# Mutating a minibinder against a bacterial flavodoxin-like protein

Target, a bacterial flavodoxin-like domain-containing protein: MSDKILVTYASKCGSTSEVAEAIGKVLCDKGAAADVRPAKDVADASDYQAVVVGSAIRAGQLLPPATKFVETHQGALSRVPVAYFVVCLTMKDDTEENRRTVAAYLDPVREMVQPVEVGLFAGAMNYSELPEDGYSEYSALAHTALGDEG

Starting minibinder, 70 residues: GDDGESEEERLERFLQKVLTQARLNQLRERLSEAEREAPYSEAARREAAKIRRQTRELKRRARERLGLDV

Predicted complex (target, then binder):
Amino acid sequence: MSDKILVTYASKCGSTSEVAEAIGKVLCDKGAAADVRPAKDVADASDYQAVVVGSAIRAGQLLPPATKFVETHQGALSRVPVAYFVVCLTMKDDTEENRRTVAAYLDPVREMVQPVEVGLFAGAMNYSELPEDGYSEYSALAHTALGDEG
Amino acid sequence: GDDGESEEERLERFLQKVLTQARLNQLRERLSEAEREAPYSEAARREAAKIRRQTRELKRRARERLGLDV
């Protein structure tokens, strides 16, 4: 059994992918193997020790690729630890009310697969000035992480 | 001041919890393998006992340091 972690995400404008890449980078730096992939590109979720699913929010909902991923892979996900993260500008103001509002966007996927952890982030609006090379470098490392690169 | 937990600090805590949960899952799978072989192998019985000790210790640290319900 692989000790890999899948970090999968749905993003429209890149900020959620920046968080996913940062998660993958930190996991690899800590000696874990991680695959970082857009949710629409994951065909098989069954060979991971844990799965992280992230999404931006649009119109008060997760993006469809994230919800579809959880629905499609529900069986495999129910056998491993699953964590969710949300990237939503509401979290620029980190109040209890805003945490409740943003966390509630996860309710549909929580009903399908109960998470062990939830992360709520304002996202890469604070990181939008990062060089594009940083993006490409993280993505290349994550895509080649069939083994421990850490 | 108004220096509550930063987004970076929240990300670090989130990741530490995820890593701990992944490690516990790995130990659970290794234990399942060792327990299947334990009737036929003293080495497998010793491995299972070792994994049980490692699991207990990791759960204790996770509860104390991260507040995990494990």
């Amino acid at each position: 059994m692989s000790d890999k972690i899948l970090v999968t995400y749905a993003s429209k404008c890149g900020s959620t992918s920046e968080v996913a890449e940062a998660i993958g980078k930190v996991l690899c730096d800590k000696g874990a193997a991680a695959d970082v992939r857009p949710a629409k590109d994951v065909a098989d979720a069954s060979d991971y020790q844990a799965v992280v699913v992230g999404s931006a929010i649009r119109a008060g909902q997760l993006l469809p690729p994230a919800t579809k991923f959880v629905e499609t892979h529900q069986g495999a996900l129910s056998r491993v630890p699953v964590a969710y993260f949300v990237v939503c500008l509401t979290m620029k103001d980190d109040t209890e009310e805003n945490r409740r509002t943003v966390a509630a966007y996860l309710d549909p996927v929580r009903e399908m697969v109960q998470p062990v952890e939830v992360g709520l982030f304002a996202g890469a609006m604070n990181y939008s000035e990062l060089p594009e090379d940083g993006y490409s470098e993280y993505s290349a490392l994550a895509h080649t992480a069939l083994g421990d690169e850490g | 001041g108004d220096d509550g937990e930063s987004e970076e600090e929240r990300l670090e805590r989130f990741l530490q919890k995820v890593l701990t949960q992944a490690r516990l899952n790995q130990l659970r799978e290794r234990l399942s393998e060792a327990e299947r072989e334990a009737p036929y192998s003293e080495a497998a019985r010793r491995e299972a006992a070792k994994i049980r000790r490692q699991t207990r210790e990791l759960k204790r640290r996770a509860r104390e340091r991260l507040g995990l319900d494990v």

The site is largely hydrophobic. It spans a target helix bearing Ile23, Val26, Leu27 and Lys30, strands that include Val52, Ala83 to Phe85 and Glu117 to Phe121, and nearby loops. The binder lays its first helix along this surface.

Every structure and outcome here is computed, and none is measured. All mutations are in the binder, and each mutant is compared with the reference, the best design up to that point.

## 1. What does Asn25Met/Glu29Pro do?

Result: The pair is predicted to weaken binding. Binder Asn25 hydrogen-bonds to the backbone of target Gln49 and rests against Pro81, while methionine keeps only the Pro81 contact. Pro29 loses the glutamate's contact with target Met1, and the binder shifts. The missing hydrogen bond or a helix disturbed by proline could be responsible.

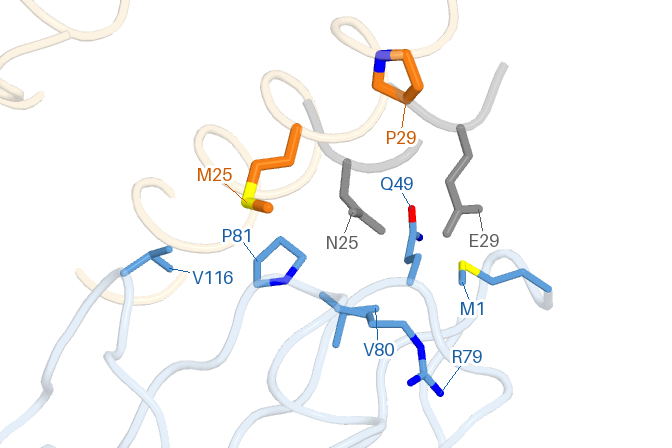
Asn25Met/Glu29Pro near target Met1, Gln49 and Pro81, with old side chains in gray, new ones in orange and target residues in blue. Only one of the repeated predictions is pictured each time, with dashes for its possible hydrogen bonds; some don't hold up in repeat predictions, and the text doesn't count them.

## 2. How does Gln21Pro fare?

Result: Predicted binding weakens. Proline meets target Pro81 and Val116 just as glutamine does, but binder Asn25, one turn along, loses touch with Pro81. Proline cannot donate a backbone hydrogen bond, so it probably distorts this stretch of helix.

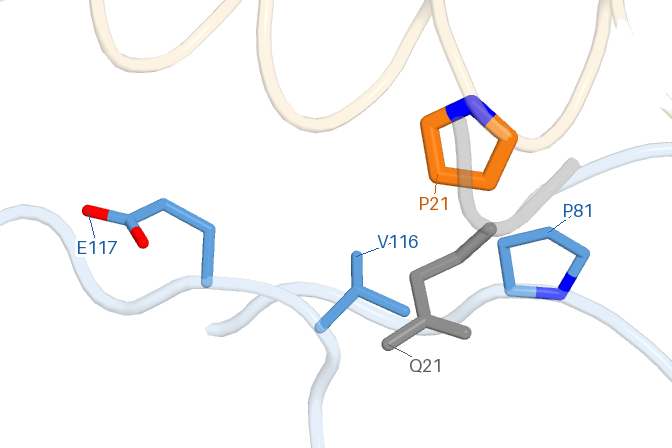
Gln21Pro beside target Pro81, Val116 and Glu117.

## 3. What comes of Phe14Trp/Gln26Leu?

Result: Predicted binding stays about level. Binder Phe14 sits among target Val52, Ala83 to Phe85, Glu117 to Gly119 and Phe121. Tryptophan keeps most of these neighbors, trades Val52 for Ile23 and hydrogen-bonds to the Val118 backbone. Position 26 only grazes the target in either form.

The binder shifts, making new contacts elsewhere but breaking the salt bridge from its Arg10 to target Asp94. The pocket appears to accept a larger aromatic ring, with gains and losses perhaps cancelling.

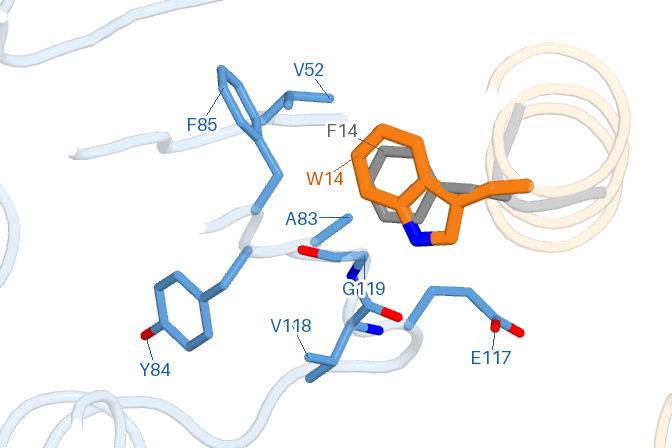
Phe14Trp among target Val52, Ala83, Phe85 and Val118.

## 4. What happens with Phe14Asn/Ala22Leu?

Result: This mutant is predicted to weaken binding severely. No reliable placement of the binder emerges, so its new contacts cannot be read. A small polar asparagine would fill Phe14's hydrophobic pocket poorly, and leucine might crowd the spot where Ala22 meets target Ile5. The two effects cannot be separated.

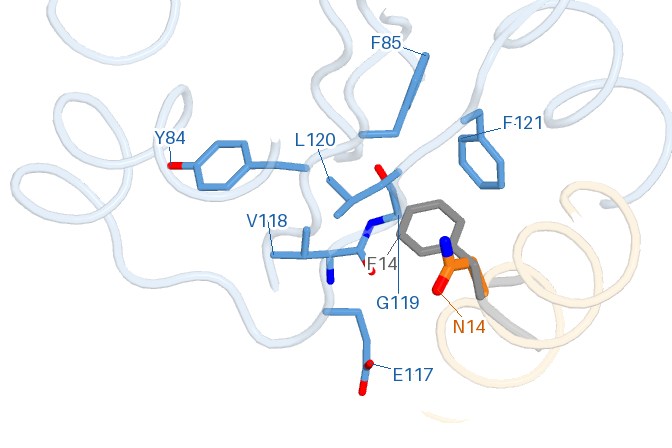
Phe14Asn laid onto the earlier design's pose, near target Phe85, Val118 and Phe121.

## 5. How does Leu11Met/Phe14Arg compare?

Result: Weaker binding is predicted. The binder adopts a different pose, in which Met11 lies against target Ile5, Ala50 and Pro81, away from Leu11's partners Ile23 and Phe121. Arg14 is out of the pocket and only brushes target Ile5, Leu27 and Ala32. The cost of burying a charge could explain the move, though both mutations may contribute.

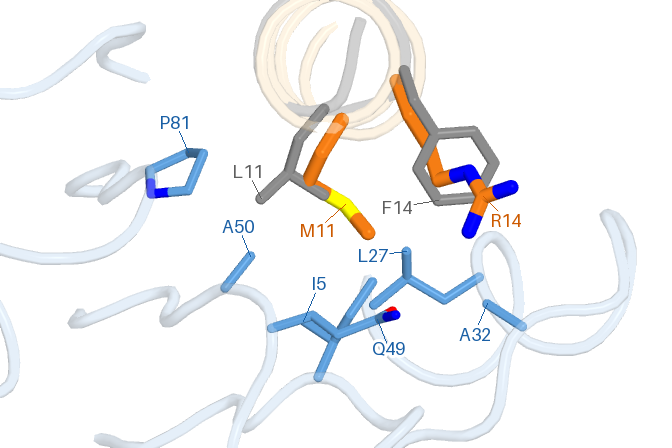
Leu11Met/Phe14Arg near target Ile5, Leu27, Ala50 and Pro81, with the old binder laid onto the new pose.

## 6. What is the effect of Glu7Val/Phe14Val?

Result: Predicted binding falls sharply. Binder Glu7 hydrogen-bonds to the backbone of target Ala122 and Gly123, which a valine side chain cannot do, and Val7 retains only a contact with Phe121. Val14 reaches just target Glu117, and the pose shifts. Valine seems too short for the pocket despite being hydrophobic, but the lost hydrogen bonds may share the blame.

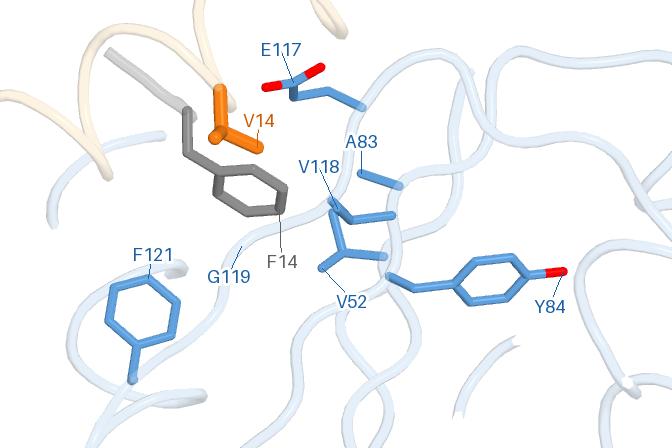
Phe14Val near target Val52, Ala83, Glu117 and Phe121.

## 7. What does Val18Asn change?

Result: This single mutation is predicted to weaken binding greatly. Both side chains make only light contact with target Val52, Ala83 and Glu117, and the one loss elsewhere is between binder Glu29 and target Met1. The contacts do not explain so large an effect. Possibly the amide gives up water beside a hydrophobic patch without finding a hydrogen-bond partner.

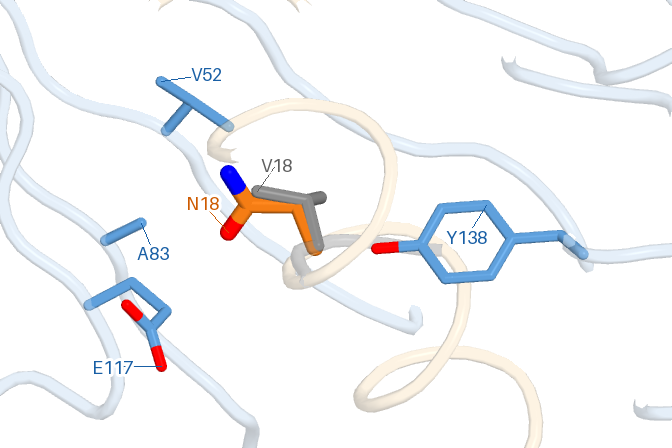
Val18Asn near target Val52, Ala83 and Glu117, with the old binder laid onto the new pose.

## 8. Where does Asp3Leu/Asn25His lead?

Result: The pair is predicted to strengthen binding, and it becomes the reference. Binder position 3 lies in a loop and has no lasting target contact before or after. His25 stays against target Pro81 and moves the backbone hydrogen bond from Gln49 to Arg79, while binder Phe14 loses contact with Tyr84.

Histidine offers both a flat ring and hydrogen-bonding nitrogens, which plausibly suits a proline beside exposed backbone. Still, neither mutation is tested alone.

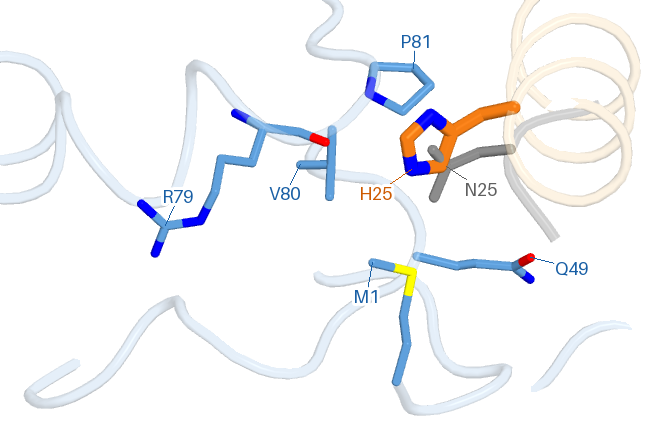
Asn25His beside target Gln49, Arg79 and Pro81.

## 9. How does Glu7Ile/Gln21Asn perform?

Result: Binding is predicted to weaken. In the reference, binder Glu7 touches target Phe121 and hydrogen-bonds to the backbone from Ala122 to Ala124, whereas Ile7 has no lasting contact. Asn21 keeps target Val116 and adds Pro81.

The pose shifts, and binder Lys17 gains a salt bridge with target Glu117 as Phe14 slips off target Phe85. Losing Glu7's hydrogen bonds is a likely cause, although Asn21 cannot be ruled out.

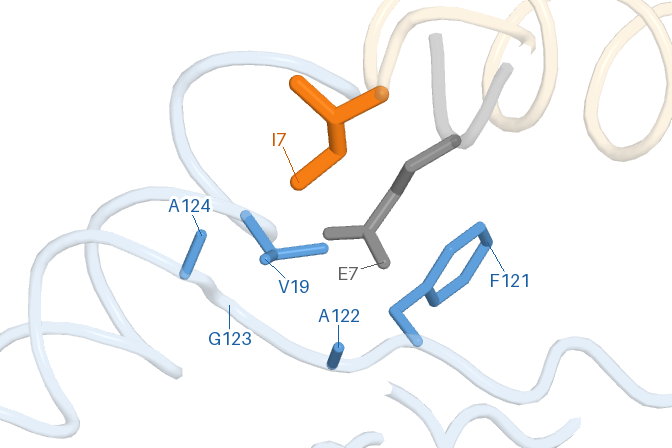
Glu7Ile by target Phe121, Ala122, Gly123 and Ala124.

## 10. What does Gln21Arg do?

Result: Predicted binding is essentially unchanged. Arginine preserves glutamine's contact with target Val116 and adds a salt bridge to Glu117. An ion pair at the edge of an interface competes with water, which may be why it brings no clear benefit.

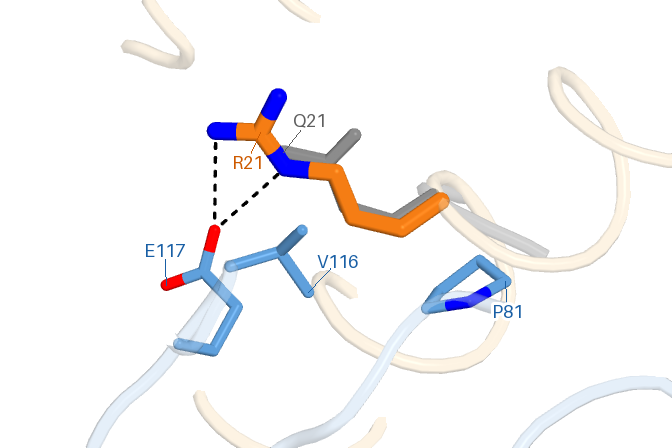
Gln21Arg with target Pro81, Val116 and Glu117.

## 11. What follows from Leu3Ala/His25Val?

Result: The mutant is predicted to weaken binding. Binder position 3 again makes no lasting contact. Val25 still touches target Pro81 but cannot replace histidine's hydrogen bond to the Arg79 backbone. Like Met25 earlier, this suggests that nonpolar contact alone is not enough here, though both come with a second mutation.

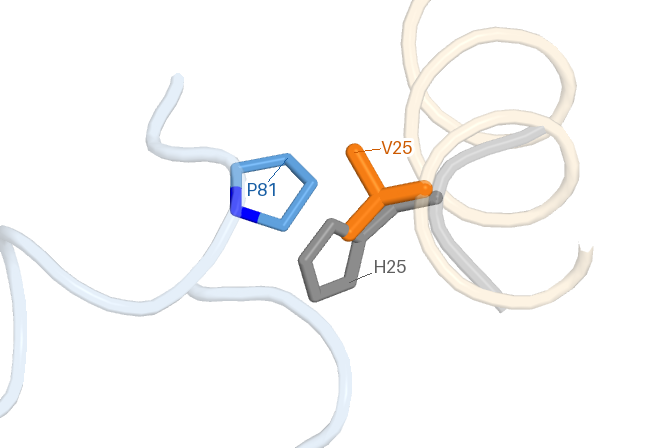
His25Val at target Pro81, with the old binder laid onto the new pose.

## 12. How does Leu11Glu fare?

Result: The prediction is for weaker binding. Binder Leu11 lies against target Ile23 and Phe121, and glutamate keeps only Phe121. The helix shifts and picks up contacts elsewhere, but its Glu7 loses the hydrogen bond to target Ala124 and its Leu19 leaves target Lys30. A carboxylate is probably a poor match for this hydrophobic surface.

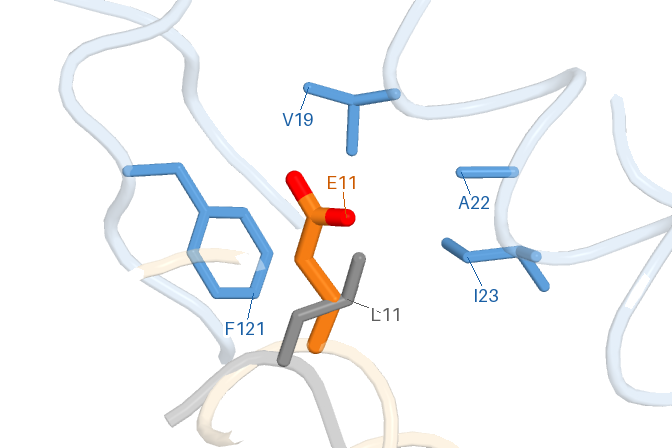
Leu11Glu near target Val19, Ala22, Ile23 and Phe121.

## 13. What comes of Gln26His?

Result: Little changes in predicted binding. Binder Gln26 only skims target Asp3, and histidine has no consistent partner. Binder Phe14 and Leu15 gain contacts with target Tyr84 and Leu27, respectively, without evident benefit. Position 26 seems peripheral, which also fits the earlier mutant carrying leucine there.

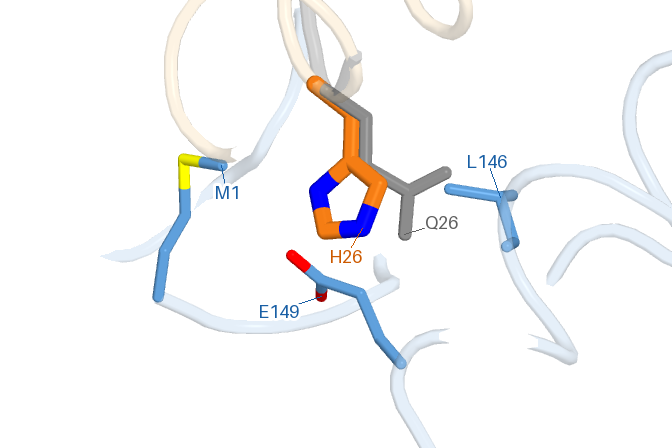
Gln26His with target Met1, Leu146 and Glu149, the old binder laid onto the new pose.

## 14. What happens with Glu12Tyr/Phe14Ser?

Result: Binding is predicted to weaken drastically. The binder's position is too uncertain to assign contacts. Tyrosine removes the charge behind Glu12's salt bridge with target Lys30, and serine is far too small to fill Phe14's pocket. The other mutants lacking a ring at position 14 point toward the serine, but it is not isolated here.

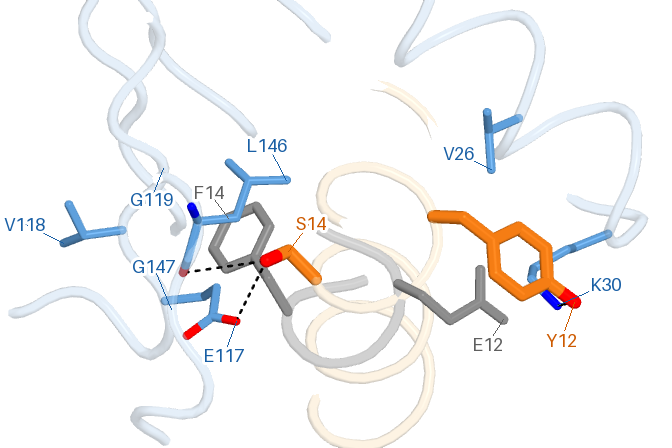
Glu12Tyr/Phe14Ser with target Val26, Lys30, Glu117 and Val118.

## 15. What is the effect of Leu15Ala?

Result: The mutation is predicted to strengthen binding, and this mutant is the new reference. Binder Leu15 touches target Ile23 and Val26, while alanine sits against Val26 and Leu27. As the pose shifts, binder Leu11 reaches target Val19 and Ala22, and Phe14 reaches target Ile23.

The smaller side chain appears to let its neighbors settle against the target helix. That seems to outweigh losing binder Glu12's salt bridge with target Lys30 and Leu19's contact with target Leu27.

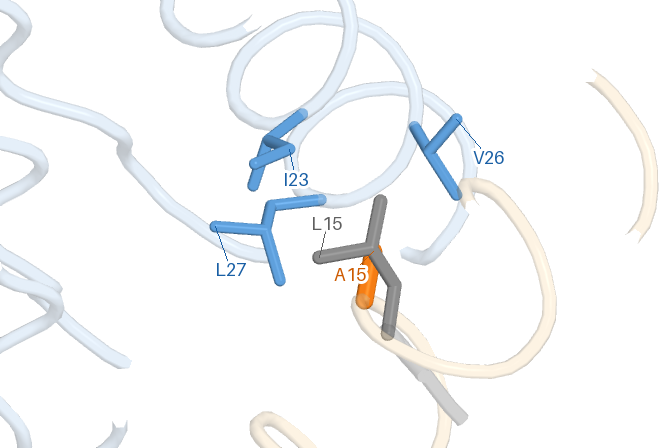
Leu15Ala facing target Ile23, Val26 and Leu27.

## 16. How does Gln21Arg/Gln54Glu compare?

Result: Predicted binding holds roughly steady. In this reference, binder Gln21 touches target Pro81 and Val116 and hydrogen-bonds to Glu117. Arginine swaps that bond for a salt bridge and gives up Pro81, while binder Val18 loses touch with Glu117. Position 54, on the binder's second helix, has no lasting target contact either way. One polar link to Glu117 seems about as useful as another.

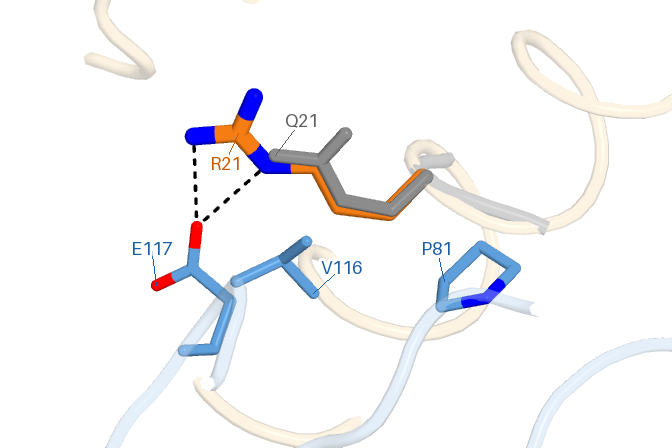
Gln21Arg alongside target Pro81, Val116 and Glu117.

## 17. What does Ser6Arg/Gln21His change?

Result: No clear difference in binding is predicted. Binder position 6, in a loop, engages the target with neither side chain. His21 keeps glutamine's contacts with target Pro81 and Val116 and both leans on and hydrogen-bonds to Glu117, which binder Val18 again leaves. Histidine apparently does much the same job as glutamine.

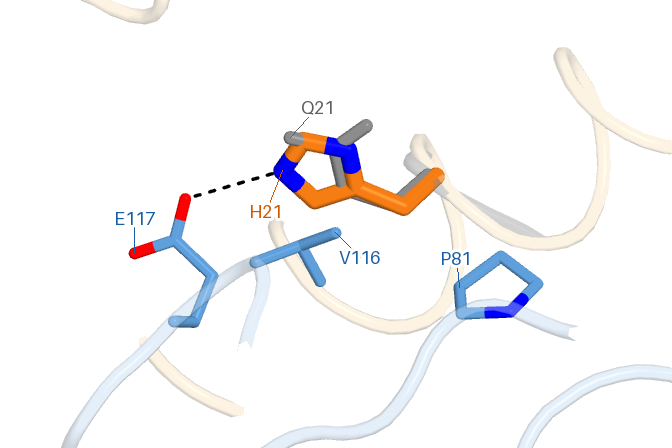
Gln21His next to target Pro81, Val116 and Glu117.

## 18. How does Glu8His perform?

Result: Predicted binding remains about the same. Although position 8 is on the binder's interface helix, neither glutamate nor histidine keeps a contact with the target. Its charge probably matters little to the interface.

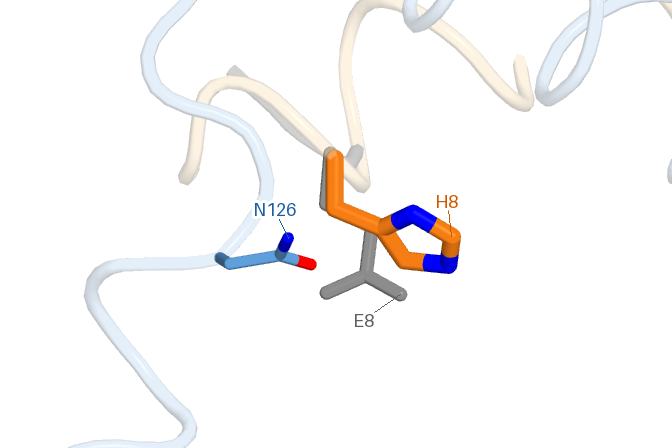
Glu8His with target Asn126.

## The final design

The best design is the reference from mutant 15, carrying Asp3Leu/Leu15Ala/Asn25His. It is predicted to bind much more strongly than the starting design, and its modelled interface is confident.

Final sequence: GDLGESEEERLERFAQKVLTQARLHQLRERLSEAEREAPYSEAARREAAKIRRQTRELKRRARERLGLDV

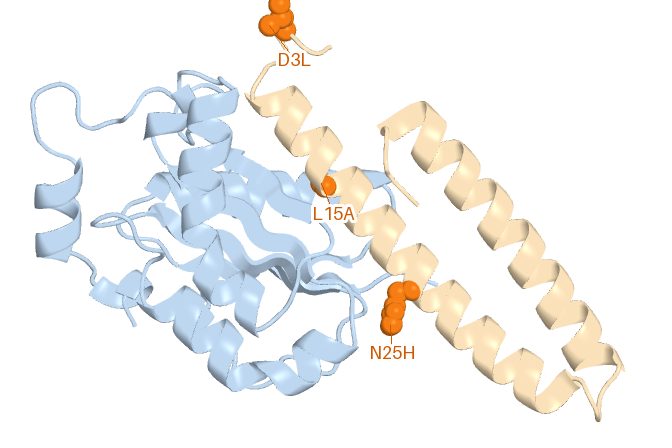
The final complex, with the target in pale blue, the binder in pale orange and side chains that differ from the start as orange spheres.

## What this target wants from a binder

The predictions favor a helix with an aromatic ring at binder position 14, seated among target Ile23, Val52, Phe85 and Phe121. Phenylalanine serves, and tryptophan appears tolerated. Every mutant with a small or charged residue there fares worse, although each carries another mutation. Around the ring, the favored residues are nonpolar and sized to fit: leucine at 11, valine at 18, and alanine over leucine at 15, facing target Val26 and Leu27.

Toward the ends of the interface, the predictions favor side chains that hydrogen-bond to the target's backbone. Binder Glu7 does this at the Ala122 loop and His25 at Arg79, though the evidence for both comes from paired mutations. Binder Arg10 also bonds to the backbone of target Leu120 and pairs with Asp94, but is never mutated. Position 21 accepts glutamine, arginine or histidine near target Glu117, and the changes tried at 6, 8, 26 and 54 make little difference.

The predictions argue against proline within the binding helix, polar or charged replacements at 11, 14 and 18, and purely hydrophobic side chains at 7 and 25.